The target is a bacterial DUF2442 domain-containing protein, possibly a single domain of it.

Target sequence: MQAYRYNSPVGTFTIKQVGHCRYELWIKDELLGVYENAESAAKDVATFDTNHVKWDRFENQLDNYPNDLSDWTEVKEESPRY

Starting minibinder sequence: SNKELEEREDRRLVISLAEKVRRKLEKVRRAGSPEAVQYRFRAPDGVVVLSGNASKSDKARVREIIVNRLREIVSSERNIRLLERLLREVLQ

In silico complex, binder last:
Amino acid sequence: MQAYRYNSPVGTFTIKQVGHCRYELWIKDELLGVYENAESAAKDVATFDTNHVKWDRFENQLDNYPNDLSDWTEVKEESPRY
Amino acid sequence: SNKELEEREDRRLVISLAEKVRRKLEKVRRAGSPEAVQYRFRAPDGVVVLSGNASKSDKARVREIIVNRLREIVSSERNIRLLERLLREVLQ
């Protein structure tokens, strides 16, 4: 299963694939939402639309923030060894 | 003053929050199923899930959670009441 991480001033965002077309967006240990693809979760972070007020309040205040999923770090998960 | 600047910035935050909730409602309503796109709002007494089949009660709870979180970071009751009005319009 794929995972993506982005370290932010408010904590680490994680996008975890938890099934077919099912991705979770987390801030630290708090689940923020479920998405059909990782790109949609990354876009909510990039547009400061995450329901995490401390992150969303940074809108227009940060010079460095992810624009899309390509700015995240893909984390190697243990895949099934088949 | 610093207070007046803070209140203006918090007013912008309030308007932006309401617009973002409206966008979330559009996204969950366009999703193929209520399970496909969900937004979670955590409160001390539990989690409310905003999905395409969210009830009127769920939407009221989401409004309450968002307002309560804003109270933790803004002191202006005017801005709190503005958020309540905007979310009531957005969430029904």

All structures and outcomes below are computed with a structural model, so they are plausible predictions that no measurement has verified.

## Design 1: K20R

In terms of binding the target, K20R presumably leaves the binder on par with the starting design. K20, in the binder's first helix, hydrogen-bonds to the backbone of target F48, lies against F48 and D49, and forms a salt bridge with E59. Arginine reproduces all of these contacts, suggesting that either long, positively charged side chain suits this acidic loop region. K20 is retained.

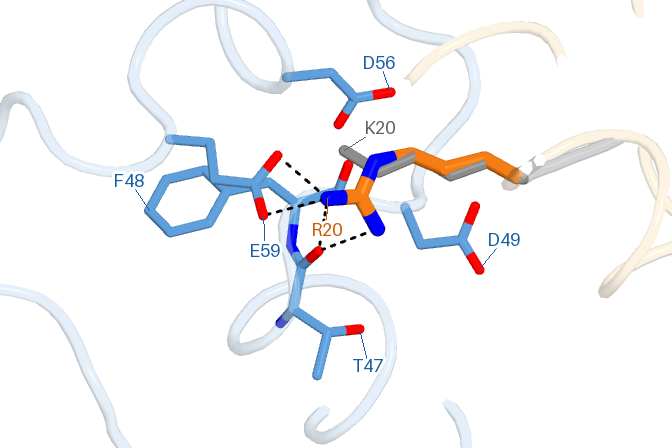
K20R is shown with target T47, F48, D49, D56 and E59, with the old side chain in gray, the new one in orange and target residues in blue. In every panel, a dashed line is a polar contact in that particular model; the text follows the consensus of the predictions, so the two can differ.

## Design 2: F41I

For the F41I variant, we'd expect much weaker binding than for the starting design. F41, on the binder's first strand, rests against target N51. With isoleucine, the model cannot place the binder on the target reliably, so there are no new contacts to compare. In this sequence context, the smaller, β-branched side chain may not replace the support that the ring provides.

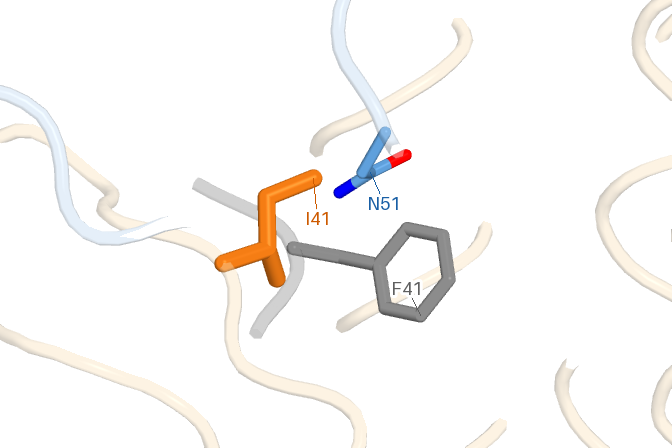
F41I is shown with target N51.

## Design 3: A36N

Per the model, binding after A36N moves neither up nor down relative to the starting design. Both residues lie against target E36 from a binder loop. N36 adds a backbone-to-backbone hydrogen bond with target Y35, and the backbone of binder G32 gains one to target E36, while that of binder E35 loses its bond to target R22. These changes may offset each other, and A36 stays.

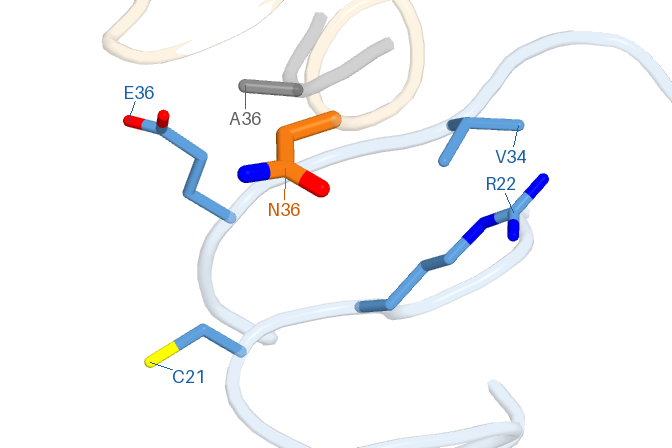
A36N is shown with target C21, R22, V34 and E36.

## Design 4: A36F

A36F presumably makes the binder neither superior nor inferior to the starting design. Phenylalanine touches target E36, as alanine does, and finds no further partner. A large hydrophobic ring apparently has little to gain beside this charged loop residue, and the mutation is not adopted.

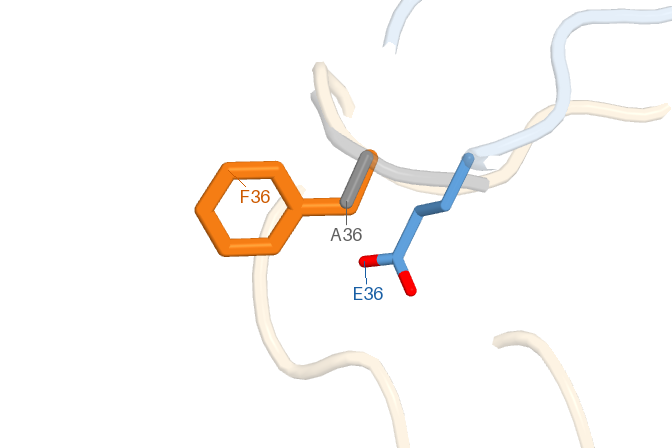
A36F is shown beside target E36.

## Design 5: F41L

With F41L, we'd expect binding to be far weaker than that of the starting design. The phenylalanine that meets target N51 is gone, and the variant has no dependable predicted binding mode. Leucine is hydrophobic but not β-branched, so branching alone does not account for the isoleucine result. The ring's size or flat shape seems to matter in this background.

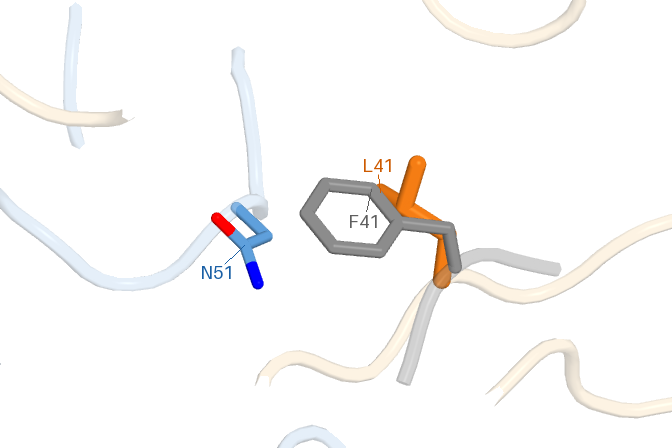
The F41L variant is laid onto the earlier design's pose, with target N51 drawn.

## Design 6: F41K

Per the model, binding after F41K moves sharply downward from the starting design. Lysine puts a flexible, charged chain where the ring lies against target N51, and again the binder's placement is uncertain. A polar replacement seems no more able than the aliphatic ones to stand in for F41 here. The starting sequence remains the best design so far.

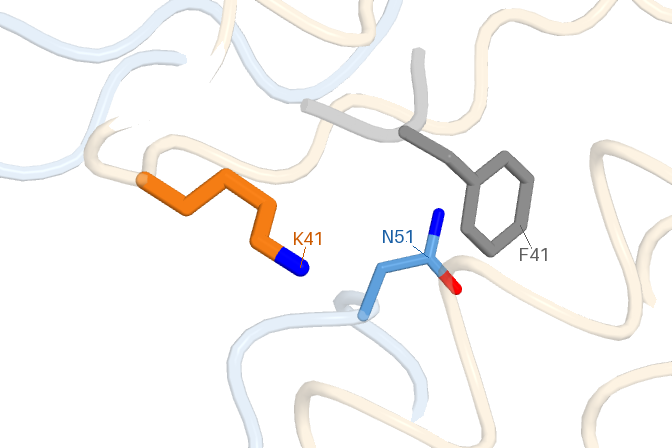
The F41K variant is laid onto the earlier design's pose, with target N51 drawn.

## Design 7: K27R

In terms of binding the target, K27R presumably makes the binder superior to the best design so far. K27, in the first helix, forms a salt bridge with target D44, whereas arginine pairs with both D44 and D49. Its broad guanidinium group can engage neighboring carboxylates together, which probably outweighs the loss of the hydrogen bond from binder Y39 to target D44. K27R is carried forward.

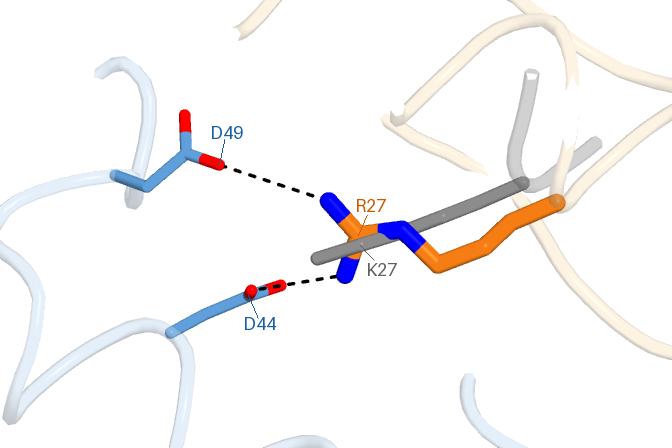
K27R is shown with target D44 and D49.

## Design 8: R69N

For the R69N variant, we'd expect stronger binding than for the best design so far. In the starting design, R69 of the second helix forms a salt bridge with target E30 and a hydrogen bond to the backbone of target N51, but with K27R present it only rests against target V53. Asparagine keeps that same contact, so the contacts do not explain the gain. R69N is kept alongside K27R.

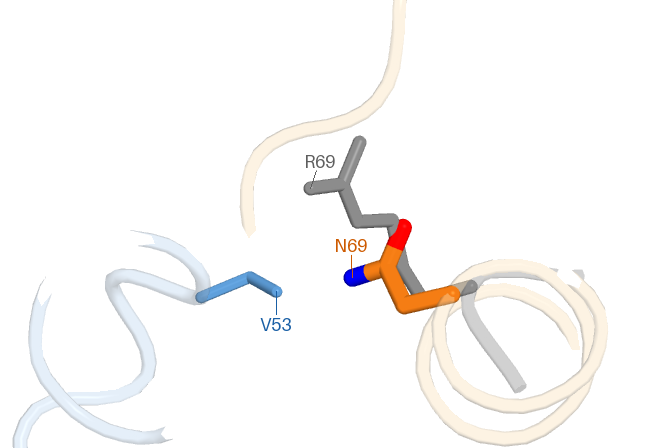
R69N is shown with target V53.

## Design 9: L70V

Modelled binding after L70V falls steeply relative to the best design so far. Neither leucine nor valine at this second-helix position holds a persistent contact with the target, but the neighboring binder residue N69 loses its contact with target V53. The effect may be indirect, with the shorter side chain leaving a gap that changes how the helix sits. L70 is retained.

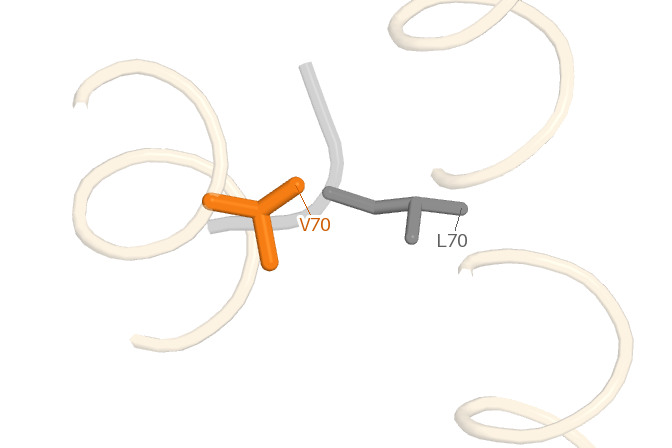
L70V is shown, with no target residue close enough to be drawn.

## Design 10: N69W

In its hold on the target, the N69W variant is presumably on par with the best design so far. Tryptophan keeps asparagine's contact with target V53 and also reaches target N51. The added surface brings no clear predicted benefit, and with arginine worse than asparagine, size alone does not explain the preferences at this position. N69 stays.

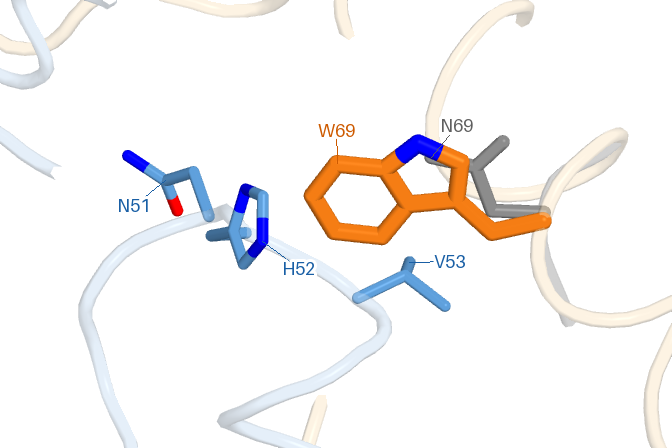
N69W is shown with target N51, H52 and V53.

## Design 11: R40Y

We'd expect the R40Y variant to bind more strongly than the best design so far. Both residues lie against L31 and L32 on a target strand and pair with L32 through the backbone. The hydrogen bond from R40 to the backbone of target L31 disappears, but binder R42 now makes one while giving up its salt bridge with target E30. An uncharged ring plausibly suits the leucine surface better than arginine does. R40Y is carried forward.

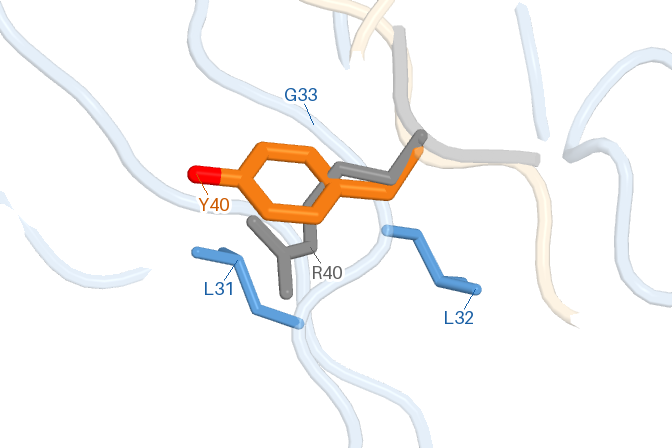
R40Y is shown with target L31, L32 and G33.

## Design 12: L13F

Per the model, binding after L13F moves upward relative to the best design so far. In that design, L13 of the first helix has no consistent partner on the target. Phenylalanine reaches target V53, D56 and R57, and its larger ring probably covers the valine and the nonpolar parts of the charged side chains.

Elsewhere, binder D10 gains a salt bridge with target R57 and binder K24 settles against target N51, while binder N69 loses touch with target V53. L13F joins the retained mutations.

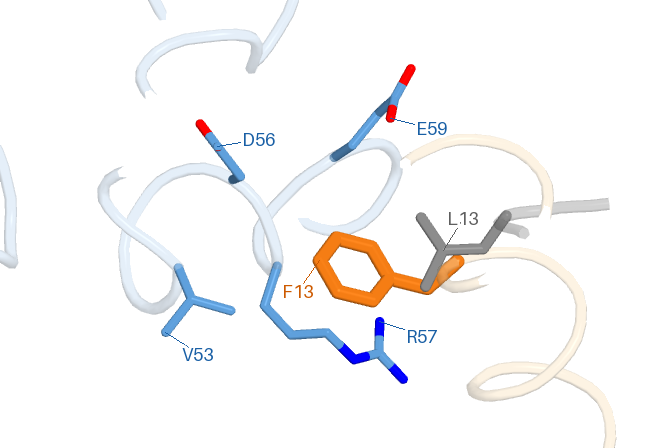
L13F is shown with target V53, D56, R57 and E59.

## Design 13: Y40H

Y40H presumably leaves the binder level with the best design so far. Histidine preserves tyrosine's contacts with target L31 and L32, including the backbone hydrogen bond to L32. This fits the inference that a flat ring suits the site and that tyrosine's hydroxyl is dispensable. Y40 is retained.

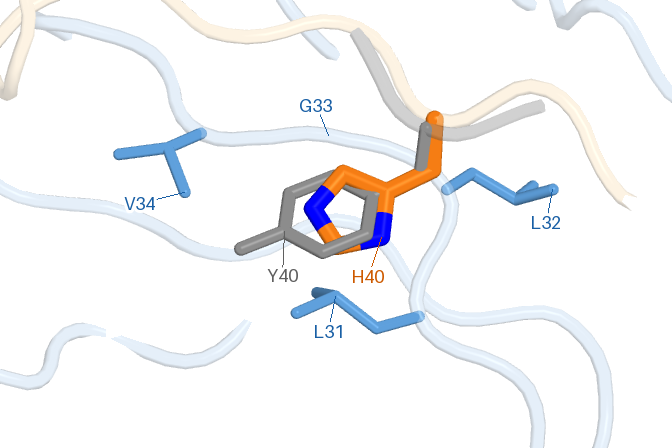
Y40H is shown with target L31, L32, G33 and V34.

## Design 14: K24Y

For the K24Y variant, we'd expect much weaker binding than for the best design so far. K24, in the first helix, forms a salt bridge with target D49, hydrogen-bonds to its backbone, and both touches and hydrogen-bonds to target N51. Tyrosine lies against D49 and bonds to the backbones of target D49, T50 and N51, but cannot form the salt bridge.

Binder R23 gains a salt bridge with target D49, and new hydrogen bonds link binder Y39 to target D44 and the backbone of binder Y40 to target N51. However, binder F13 parts from target V53, and binder K20 loses its bond to the backbone of target T47. The missing charge and these shifts likely outweigh the additions, and K24 stays.

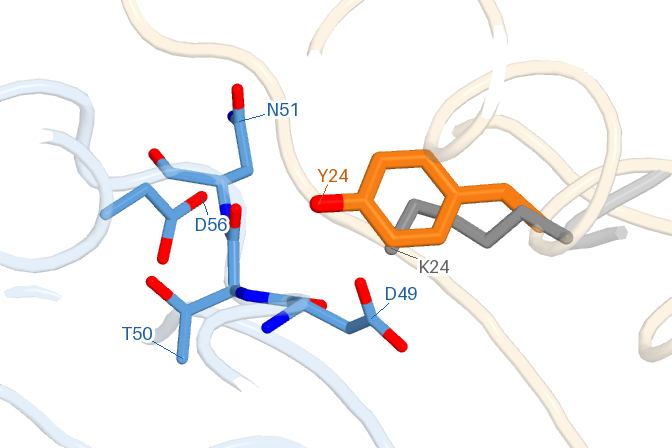
K24Y is shown with target D49, T50, N51 and D56.

## Design 15: A36R

Computed binding after A36R neither rises nor falls appreciably against the best design so far. Arginine keeps alanine's contact with target E36 and adds a salt bridge to it. An ion pair between loops may only just repay the cost of shedding water and ordering a long side chain. The mutation is not adopted.

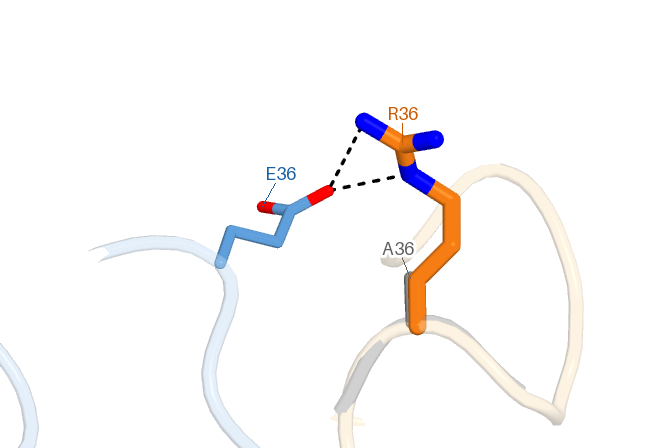
A36R is shown with target E36.

## Design 16: F41I

In terms of binding the target, F41I now presumably leaves the binder on par with the best design so far. Isoleucine rests against target N51 as phenylalanine does, in contrast to the large predicted loss it causes in the starting sequence. The retained mutations may anchor the complex well enough to make the ring less important, although no single one can be credited. F41 is retained.

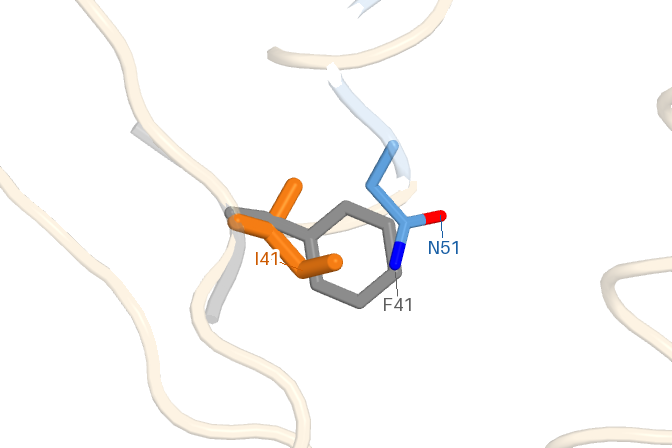
F41I is shown next to target N51.

## Design 17: A36F

With A36F applied to the best design so far, we'd expect binding to stay about the same. Target E36 is again the only partner of either alanine or phenylalanine. The binder's loop seems to tolerate bulk in both backgrounds without profiting from it, so A36 stays.

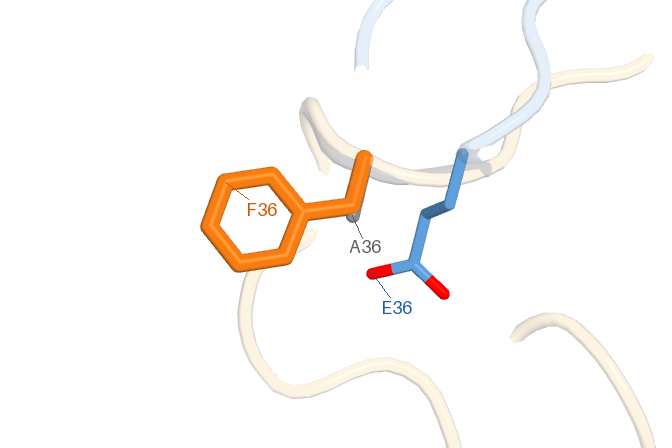
A36F is shown with target E36.

## Design 18: D58E

Per the model, D58E moves binding neither up nor down from the best design so far. Neither residue at this second-helix position engages the target in a lasting way. Lengthening the side chain while keeping its charge probably leaves the interface undisturbed, and D58 is retained.

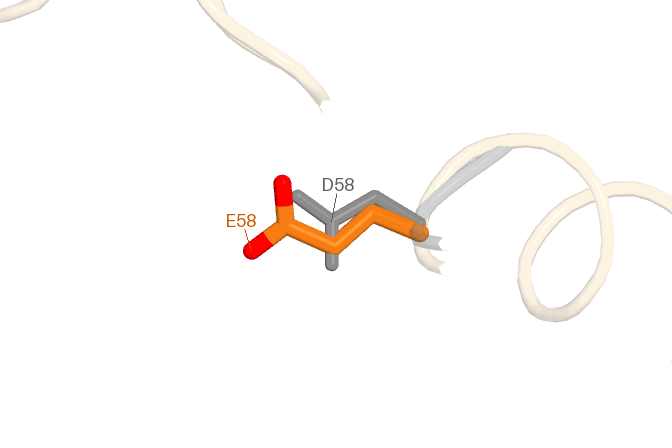
D58E is shown, with no target residue near enough to be drawn.

## Design 19: L70I

L70I presumably yields a binder comparable to the best design so far. L70 only grazes target V53, whereas isoleucine sits against it, and binder F13 loses its own contact with V53. One contact may simply replace the other. Unlike valine, isoleucine preserves leucine's volume, which could explain the milder outcome, though the backgrounds also differ. L70 stays.

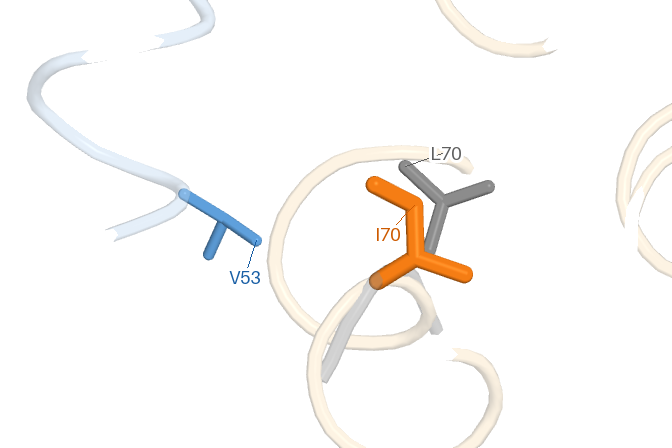
L70I is shown with target V53.

## The best design and what the target favors

The best design overall is L13F+K27R+R40Y+R69N. It is predicted to bind far better than the starting design, and its interface is modelled with confidence.

Final sequence: SNKELEEREDRRFVISLAEKVRRKLERVRRAGSPEAVQYYFRAPDGVVVLSGNASKSDKARVREIIVNNLREIVSSERNIRLLERLLREVLQ

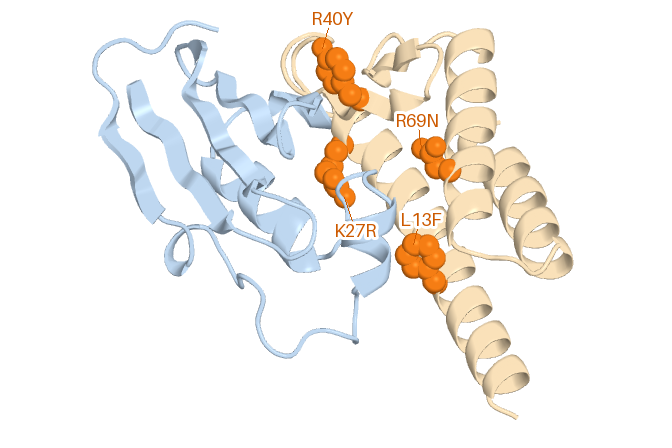
The whole final complex is shown with the target in pale blue, the binder in pale orange and the side chains that differ from the start as orange spheres.

The predictions favor a first helix that presents positive charges to target D44, D49 and E59. Lysine and arginine serve equally at binder position 20, arginine is preferred at 27, and lysine is much preferred to tyrosine at 24. On the same helix, phenylalanine is favored over leucine at 13, where it covers target V53, D56 and R57. Binder D10 and I73 also contact this helical patch.

Along the binder's first strand, positions 38 and 40 pair through the backbone with target V34 and L32, and binder Y39 lies against target Y35. The predictions favor a ring at position 40, either tyrosine or histidine, over target L31 and L32. Phenylalanine is the safest choice at 41, since tolerance of isoleucine depends on the rest of the sequence. In the second helix, asparagine is favored over arginine at 69, with tryptophan comparable to asparagine, and position 70 accepts leucine or isoleucine.

The substitutions tried at binder positions 36 and 58 offer little, even when they add a contact. The predictions argue against tyrosine at 24, valine at 70, and removal of the ring at 41 while the rest of the interface is as in the starting design.